# Designing an antibody Fv against an Acinetobacter RidA family protein

The target is a RidA family protein from Acinetobacter: MTFSNPDIGYFEQDLFDAFSFSQIAETEHMVFFSGVAPLKGGLADLQLIGSNSSEQLSFVLDIIEKCLKHSNLEKKNIIAWTFYTTDIQEFAAKASPVLNQWLEGHKPTSTTVEVSGLIHPEQTIEITVTALRT

The starting Fv, with VH and VL each numbered sequentially: VH: EVQLVQSGAEVKKPGESLKISCKGSGYTNIFDPIGWVRQMPGKGLEWMGDIAIFFSAPYYSEKFKVQVTISADKSISTAYLQWSSLKASDTAMYYCAREKSGYSKILDYWGQGTLVTVSS VL: DIVMTQTPLSLSVTPGQPASISCRSSQSLVDEFGYNYLHWYLQKPGQSPQLLIYEASNRFEGVPDRFSGSGSGTDFTLKISRVEAEDVGVYYCMQSYERQFTFGQGTKVEIK

Predicted structure:
Amino acid sequence: MTFSNPDIGYFEQDLFDAFSFSQIAETEHMVFFSGVAPLKGGLADLQLIGSNSSEQLSFVLDIIEKCLKHSNLEKKNIIAWTFYTTDIQEFAAKASPVLNQWLEGHKPTSTTVEVSGLIHPEQTIEITVTALRT
Amino acid sequence: EVQLVQSGAEVKKPGESLKISCKGSGYTNIFDPIGWVRQMPGKGLEWMGDIAIFFSAPYYSEKFKVQVTISADKSISTAYLQWSSLKASDTAMYYCAREKSGYSKILDYWGQGTLVTVSS
Amino acid sequence: DIVMTQTPLSLSVTPGQPASISCRSSQSLVDEFGYNYLHWYLQKPGQSPQLLIYEASNRFEGVPDRFSGSGSGTDFTLKISRVEAEDVGVYYCMQSYERQFTFGQGTKVEIK
């Protein structure tokens, strides 16, 4: 079992250390990503990426794709993902075309929930991913 | 709602140490740093660096990173700017400001300033 | 470091007349989403700086609508449609595109 924090333009190591988490956990068959947020940097310079849900989603999907590549996986290896949003009506209205385009016909199992807040006050979305090696 | 209160004016001699403070209140986001800005007499504004107080995580302007130390005490929501050995060229007004860590990355609330005078 | 150049450095304005201040950056300040990390501050005599405009064109809360910002990339403008006595002071542009934040030299606005 392997835990890693790839250098992909996401979080710096000091942030993983301060909050005691890893970005990727890998087993022989399964790969798990920590919730991907529209944030980047470290404790001294944490930055929100995107001023709205659509822009934030674009960044989050980009980071997910980089995590997949780090693990030698593709989008079709995603078997399940969960969407956390602070505005579920906006997410439902604007996310579907972006996700359909990004998934390129792949249809993982999906859960979408509205939450009262995420760790940054201006953050509107966070996505957890479970992937399976083929 | 956000307030930044700085320590009082200082008159020092070259070679002396100094630590000035900026106490914040009304924060809603632990990720918002406190930045330090220098204004030399009759001159413009220069960003020196900042600190995320909750994490004691300083970041320095390249110009200032060997000249000053930025630190914090999260128990009293206070940032510090410190010199180990003052020079006459350190005579300036020093402001602290809240850096909003959201998308805009702006200095939206400012302290009242601390005048530091360094002379023989 | 990104160099910020303001023009003019000094401006004398008849009350009620418009004023315009230019800010040019040594490199582009626009991100992949089209947002400009260029902000305008006013320092009134004897006071701390205060934010006026953020992201090139957005007025900060409480800022009168006679203040407006425009521009993109490397060229930005702050306009005051009708200068009032309370608008005197030094105006600064600032970039936050790179973490090494930098200010322009300042533009002193006076009433004549």
């Amino acid at each position: 079992m392997t835990f890693s924090n790839p250098d992909i333009g996401y979080f710096e190591q000091d942030l993983f250390d301060a909050f005691s988490f890893s970005q990727i956990a890998e087993t022989e068959h399964m790969v798990f990503f920590s919730g991907v947020a529209p944030l980047k940097g470290g404790l001294a310079d944490l930055q929100l990426i995107g001023s709205n849900s659509s822009e934030q989603l674009s960044f989050v999907l980009d980071i997910i794709e980089k995590c997949l590549k780090h693990s030698n996986l593709e989008k079709k290896n995603i078997i399940a993902w969960t969407f956390y949003t602070t505005d579920i009506q906006e997410f439902a209205a604007k996310a579907s075309p972006v996700l359909n385009q990004w998934l390129e016909g792949h249809k993982p199992t999906s859960t979408t929930v509205e939450v009262s807040g995420l760790i940054h006050p201006e953050q509107t979305i966070e996505i957890t991913v479970t992937a399976l090696r083929t | 709602e956000v307030q930044l209160v700085q320590s009082g004016a200082e008159v020092k001699k070259p070679g002396e140490s100094l630590k000035i403070s900026c106490k914040g209140s009304g924060y809603t986001n632990i990720f918002d740093p406190i930045g330090w800005v220098r204004q030399m007499p009759g001159k413009g504004l220069e960003w020196m660096g900042d600190i995320a107080i909750f994490f004691s995580a300083p970041y320095y302007s390249e110009k200032f990173k060997v000249q000053v130390t930025i630190s914090a005490d999260k128990s009293i929501s206070t940032a510090y700017l410190q010199w180990s050995s003052l020079k006459a060229s350190d005579t300036a007004m020093y402001y602290c400001a809240r850096e909003k860590s959201g998308y805009s990355k702006i200095l939206d609330y400012w302290g009242q300033g601390t005048l530091v005078t360094v002379s023989s | 470091d990104i160099v910020m150049t303001q023009t003019p450095l000094s401006l004398s304005v008849t009350p009620g007349q418009p004023a315009s201040i230019s800010c040019r950056s040594s490199q582009s300040l626009v991100d992949e989403f089209g947002y400009n990390y260029l902000h305008w501050y006013l320092q009134k005599p004897g006071q701390s700086p205060q934010l006026l405009i953020y992201e090139a064109s957005n007025r900060f809360e409480g800022v009168p609508d006679r203040f407006s910002g425009s521009g993109s990339g490397t060229d930005f403008t702050l306009k005051i449609s009708r200068v009032e006595a309370e608008d005197v002071g030094v105006y600064y542009c600032m970039q936050s595109y790179e973490r090494q934040f930098t200010f322009g030299q300042g533009t002193k606005v006076e009433i004549k």

Every structure and outcome here is computed rather than measured, with each effect judged by how a structure prediction model scores the interface.

Round 1. Q: What does VH Y103R do in CDR-H3? A: It gives a better predicted binder, which becomes the current lead. Tyrosine lies against target loop residues L48, I49, G50 and S51, whereas arginine hydrogen-bonds to S51. A flexible polar side chain may suit this loop better, since the design gains despite giving up that packing and a salt bridge between VL R99 and target D45.

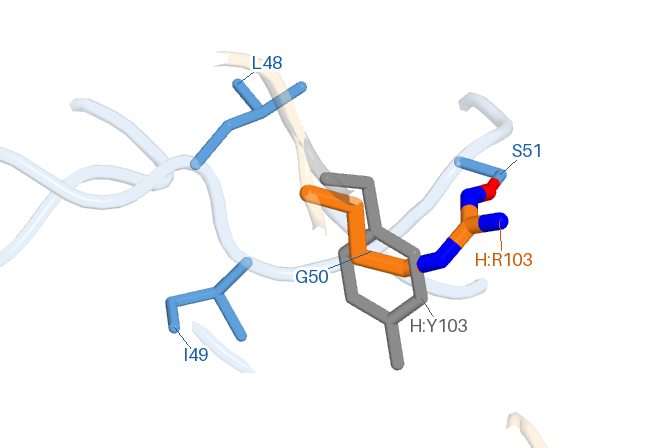
VH Y103R, with the old side chain in gray, the new one in orange, and target L48, I49, G50 and S51 in blue. Dashes in these pictures mark polar contacts in a single prediction; only those that persist from model to model count as bonds in the text.

Round 2. Q: How does VH F31L + VL Y35F, in CDR-H1 and CDR-L1, fare? A: It is far inferior by the score, and the model cannot place the Fv reliably. In the current lead, VH F31 nestles against hydrophobic target residues F19, L46 and I119, while VL Y35 hydrogen-bonds to target S51 and E55. One substitution removes an aromatic ring and the other a hydroxyl, so either could be responsible.

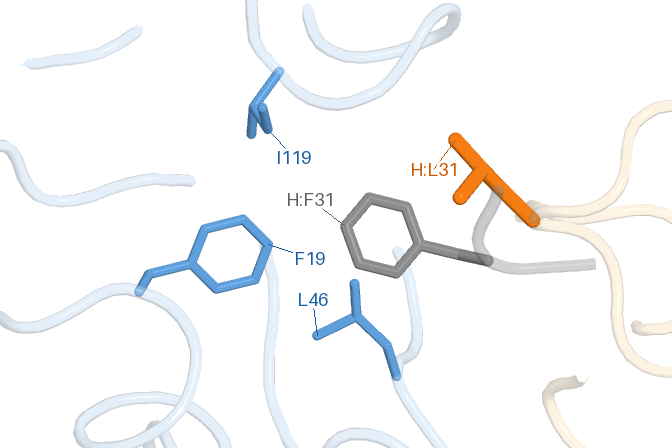
VH F31L, laid onto the earlier design's pose beside target F19, L46 and I119.

Round 3. Q: What about VH R103H + VL Q100E, in CDR-H3 and CDR-L3? A: The score is essentially unchanged, so the current lead stays. Histidine trades arginine's hydrogen bond for packing against target G50 and S51, and VL position 100 has no stable contact either way. A new backbone bond from VH S101 to target L48 and the restored VL R99 salt bridge may compensate.

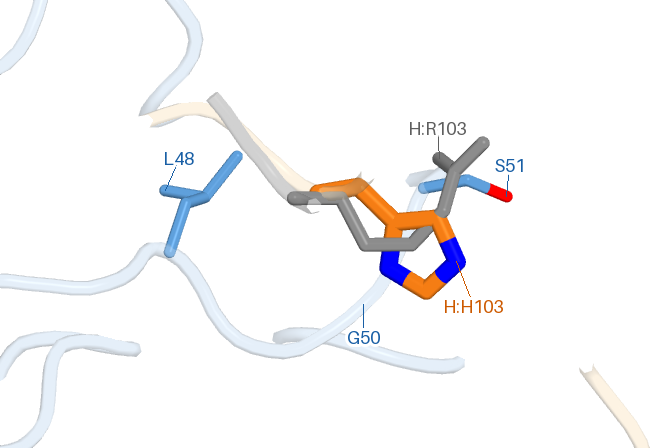
VH R103H with target L48, G50 and S51.

Round 4. Q: What follows from VH D50E + VL Y35D, in CDR-H2 and CDR-L1? A: A large predicted loss follows, with no dependable pose. VH D50 only grazes target A44, while VL Y35 bonds to target S51 and E55. Aspartate would put a short, negative side chain near that glutamate, a plausible penalty, though the longer acid at VH position 50 may also matter.

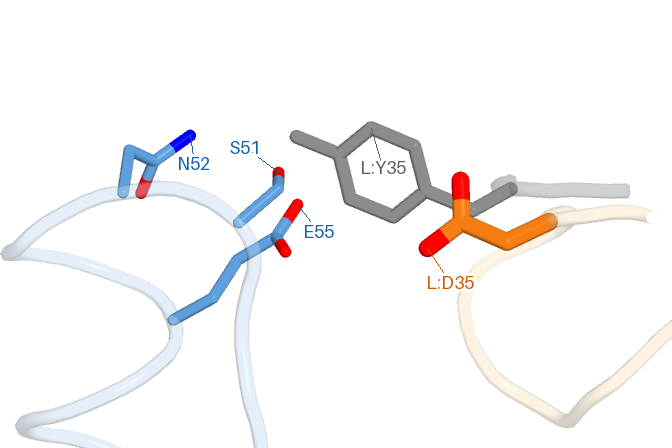
VL Y35D near target S51, N52 and E55.

Round 5. Q: How does VH G102Y + VL Y37V, in CDR-H3 and CDR-L1, compare? A: This is a poorer predicted binder. VH G102 lightly touches target L48, H120 and E122, and tyrosine, for all its bulk, also makes only glancing contacts. Valine loses VL Y37's faint contact with target Q47. These small changes do not clearly explain the result.

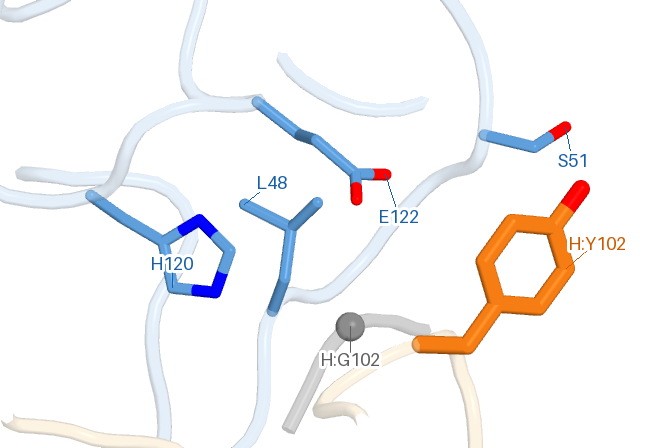
VH G102Y among target L48, S51, H120 and E122.

Round 6. Q: What happens with VH S101N + VL Y37F, in the same two loops? A: The pair is superior by the score and joins the current lead. Asparagine keeps serine's backbone hydrogen bond to target H120 and adds a bond to the backbone of target L46. VH R103 now also presses against target S51, while VL position 37 still just brushes Q47. The amide's longer reach is a likely explanation, but this round does not separate the substitutions.

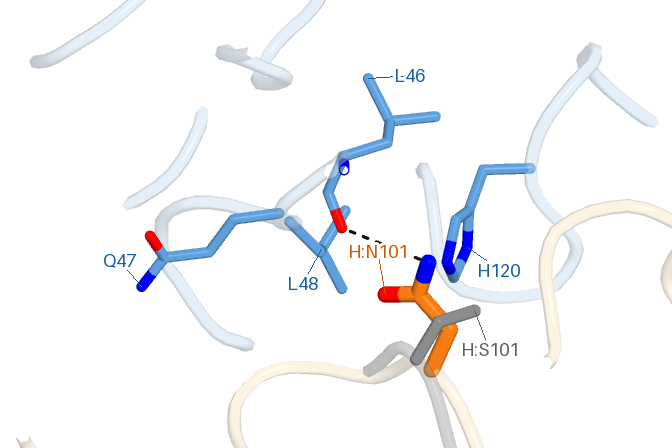
VH S101N with target L46, Q47, L48 and H120.

Round 7. Q: And VH G102T + VL F37N? A: The result is a predicted loss. Like glycine, threonine only skims the target around L48 and E122, and asparagine gives up VL F37's light contact with target Q47. As in round 5, CDR-H3 may need glycine's backbone freedom, or VL position 37 may need a ring. Both rounds remove the two together.

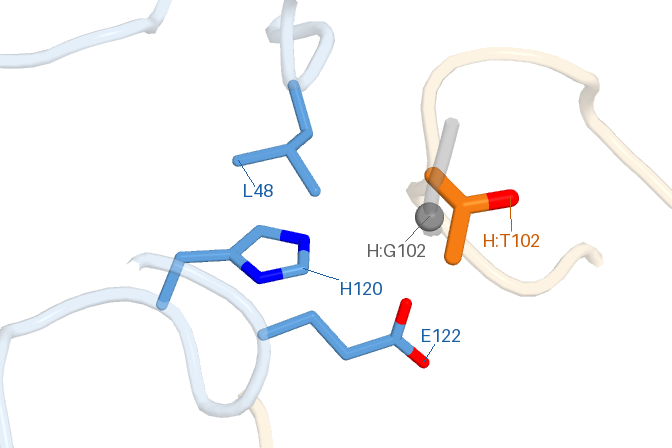
VH G102T beside target L48, H120 and E122.

Round 8. Q: What does VH N101T do on its own? A: It is inferior by the score. Threonine hydrogen-bonds to target H120 through both backbone and side chain, but lacks asparagine's bond to the target L46 backbone. This suggests that reaching L46 is worth more than a second bond to H120.

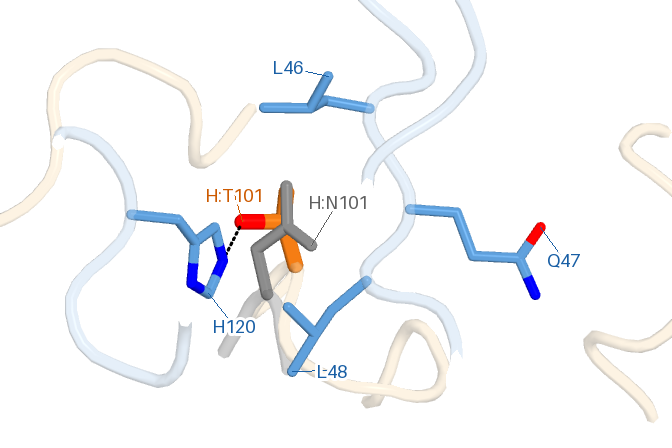
VH N101T near target L46, Q47, L48 and H120.

Round 9. Q: How does VH P33A + A52V, in CDR-H1 and CDR-H2, fare? A: It brings a large predicted gain and becomes the current lead. VH A52 scarcely reaches target L43, whereas the larger valine packs against A44. Position 33 has no stable target contact before or after. Elsewhere, VH I30 meets target F19, VH N101 gains a hydrogen bond to target H120, and VH G102 bonds backbone to backbone with target L48. Filling a gap, removing a rigid proline, or both may help the loops settle.

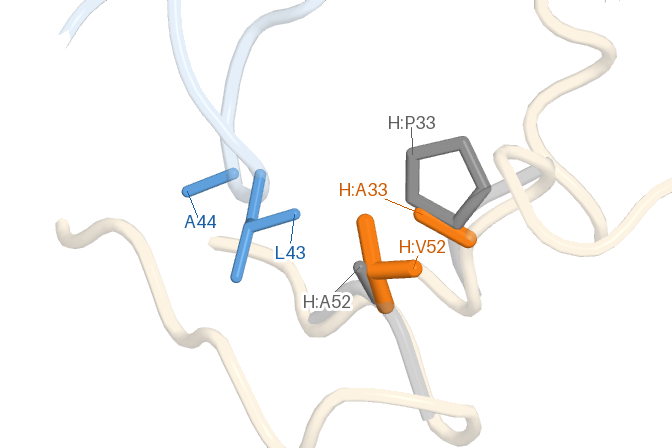
VH P33A + A52V with target L43 and A44.

Round 10. Q: What if VH R103Y now restores the starting residue? A: The design is a poorer predicted binder. Arginine's backbone bond to target Q47 and its bond to S51 give way to packing along L48 to S51 and a backbone bond to E122. VL Y35 gains a bond to target S51, but VH G102 loses its link to L48. As in round 1, tyrosine's broader packing does not seem to pay.

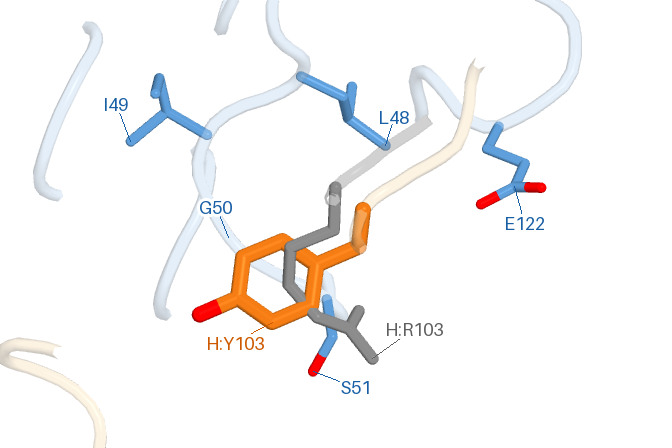
VH R103Y beside target L48, I49, G50, S51 and E122.

Round 11. Q: What comes of VH V52Y + K100N, in CDR-H2 and CDR-H3? A: The predicted loss is large, and the Fv's placement becomes uncertain. In the current lead, VH V52 sits against target A44 and VH K100 only grazes target E122. Tyrosine may be too big for a space that suits valine, although losing lysine's positive charge could contribute.

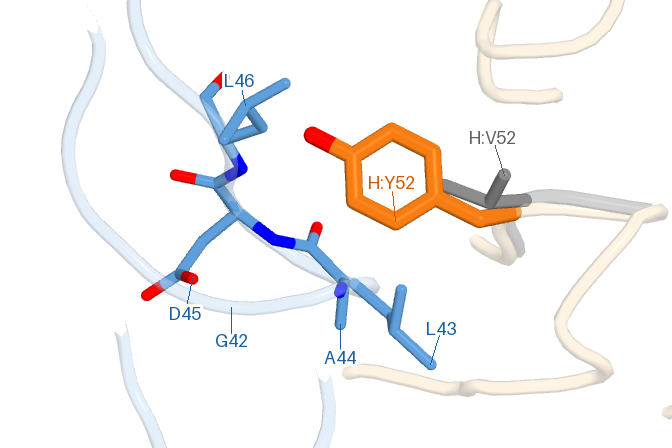
VH V52Y, laid onto the earlier design's pose beside target G42 through L46.

Round 12. Q: How does CDR-H3 respond to VH N101L + G102D? A: The variant is far inferior by the score, with no trustworthy pose. Leucine's side chain cannot reproduce asparagine's hydrogen bonds to target L46 and H120. Aspartate adds bulk and charge where glycine bonds to the target L48 backbone. Either change could disrupt this close polar fit.

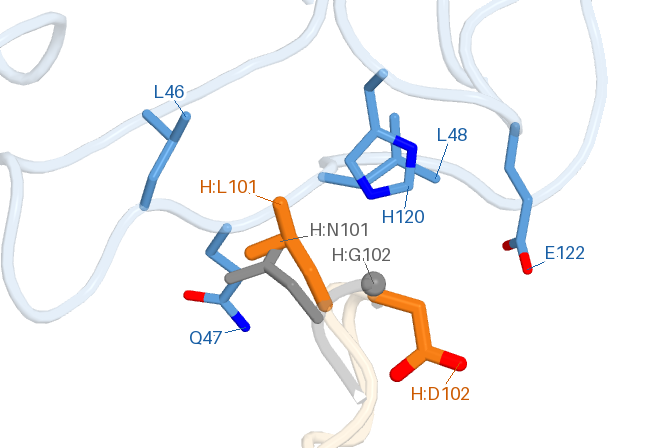
VH N101L + G102D with target L46, Q47, L48, H120 and E122.

Round 13. Q: What about VH N101M alone? A: It produces a predicted loss. Methionine lies against target L46, Q47 and H120 and makes a backbone bond to H120, but asparagine's side-chain bonds are gone. VH F31 also picks up target L15, while VH N29 leaves P121. Together with threonine's result, this points to the L46 hydrogen bond as asparagine's advantage.

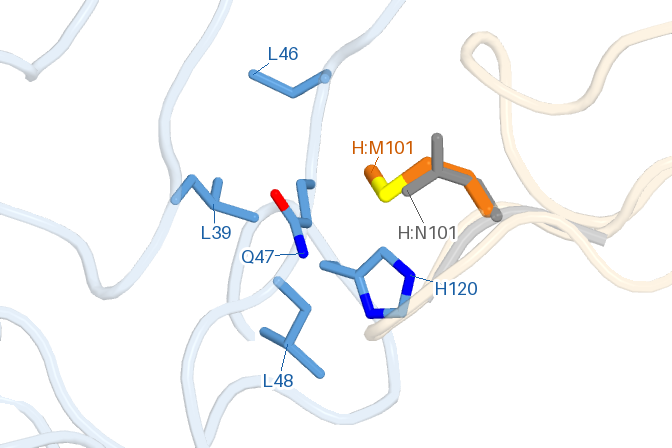
VH N101M among target L39, L46, Q47, L48 and H120.

Round 14. Q: How does VL Y35H + Q100E, in CDR-L1 and CDR-L3, compare? A: It is a much poorer predicted binder. Histidine bonds to target S51 but loses tyrosine's packing and hydrogen bond with E55, on a target helix. The backbone bonds from VH G102 and R103 to target L48 and Q47 also disappear. VL Q100E again makes no stable contact and was part of a neutral pair in round 3, so Y35H is the likelier cause.

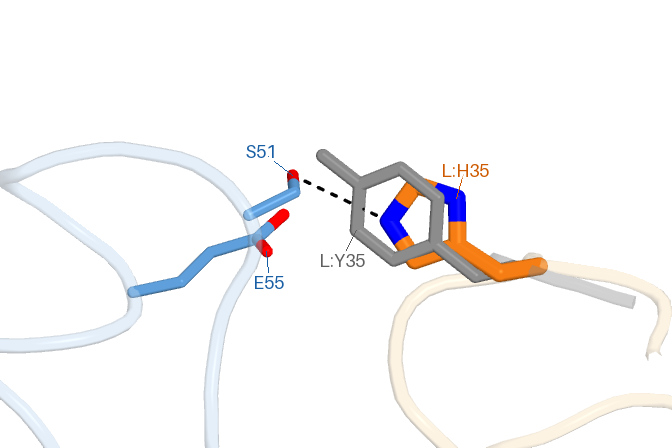
VL Y35H with target S51 and E55.

Round 15. Q: What does VL F33V do in CDR-L1? A: By the score, it is inferior. Phenylalanine covers target I49, G50 and E55, whereas valine just brushes E55. The smaller side chain apparently cannot span this patch, and a new bond from VL Y35 to target S51 does not make up the difference.

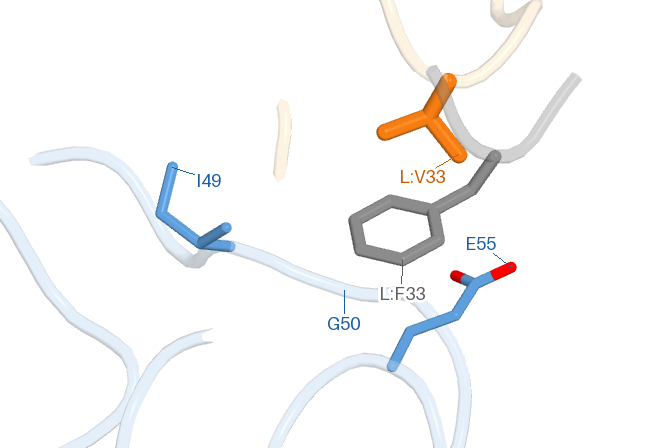
VL F33V near target I49, G50 and E55.

Round 16. Q: What happens with VH R103S + VL R99W, in CDR-H3 and CDR-L3? A: There is a large predicted loss. Serine replaces VH R103's bonds to target Q47 and S51 with a backbone bond to E122. Tryptophan swaps VL R99's bond to the target A44 backbone for packing against D45 and Q47. VH Y59 gains contact with target A44 and D45, but VH G102 loses its bond to L48. The added packing seems a poor exchange, though neither substitution is isolated.

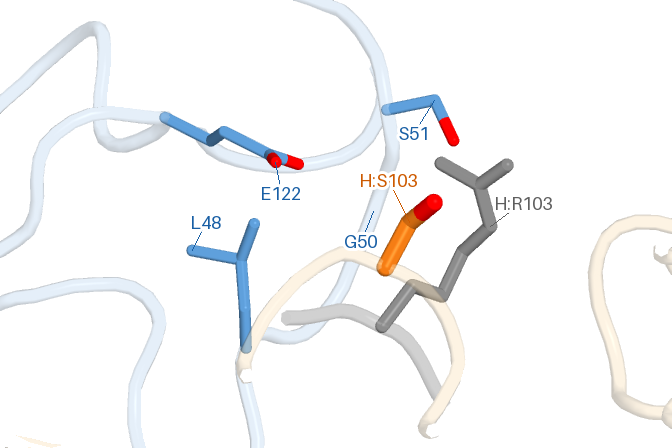
VH R103S beside target L48, G50, S51 and E122.

Round 17. Q: How does VL R99T fare by itself? A: It makes a poorer predicted binder. Threonine rests against target D45 instead of bonding to the A44 backbone. VH I30 also loses contact with target F19, and VH G102 loses its bond to L48. Arginine's long reach may help hold the wider interface in place.

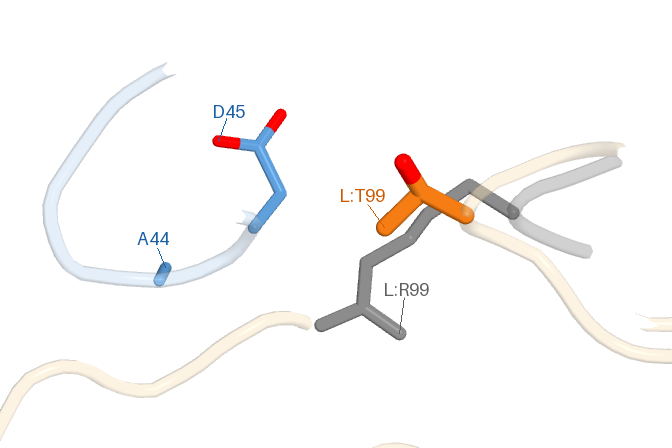
VL R99T with target A44 and D45.

The best design overall is the lead from round 9, carrying VH P33A + A52V + S101N + Y103R and VL Y37F. It is a far better predicted binder than the starting Fv, and its interface is modelled with confidence.

Its sequence: VH: EVQLVQSGAEVKKPGESLKISCKGSGYTNIFDAIGWVRQMPGKGLEWMGDIVIFFSAPYYSEKFKVQVTISADKSISTAYLQWSSLKASDTAMYYCAREKNGRSKILDYWGQGTLVTVSS VL: DIVMTQTPLSLSVTPGQPASISCRSSQSLVDEFGYNFLHWYLQKPGQSPQLLIYEASNRFEGVPDRFSGSGSGTDFTLKISRVEAEDVGVYYCMQSYERQFTFGQGTKVEIK

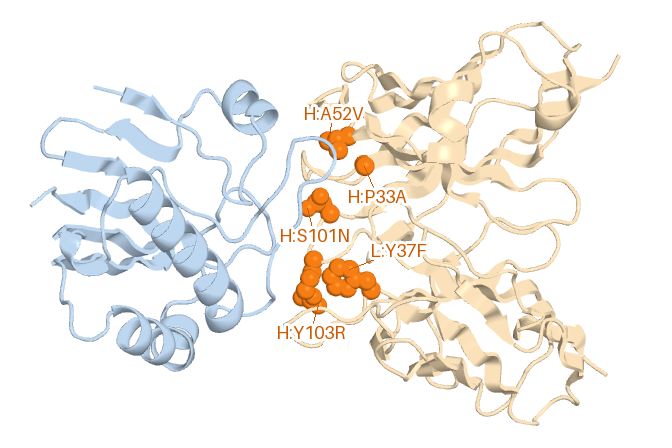
The whole final complex, with the target in pale blue, the binder in pale orange and side chains that differ from the start as orange spheres.

For this target, the predictions favor a CDR-H3 that hydrogen-bonds along the target loop from L46 to S51, largely to its backbone. Asparagine at VH 101 bridges target L46 and H120, glycine at VH 102 pairs with L48, and arginine at VH 103 engages Q47 and S51. Histidine may also serve at 103, on the evidence of one paired change.

Around that polar center, they favor hydrophobic and aromatic side chains. VH I30, F31 and F55 gather around target F19, while VH V52 and A57 sit against target A44, with valine's benefit seen only alongside VH A33. VL F33 supplies a ring across target I49, G50 and E55, VL Y35 a ring and hydroxyl for E55, and VL R99 a long hydrogen-bond donor for the A44 backbone.

The predictions argue against trading the hydrogen bonds of VH N101 or VL R99 for packing, returning tyrosine to VH 103, or shrinking VL F33. Paired substitutions also counsel, less certainly, against replacing VH F31, VH G102 or VL Y35, removing the ring at VL 37, or putting a bulky residue at VH 52.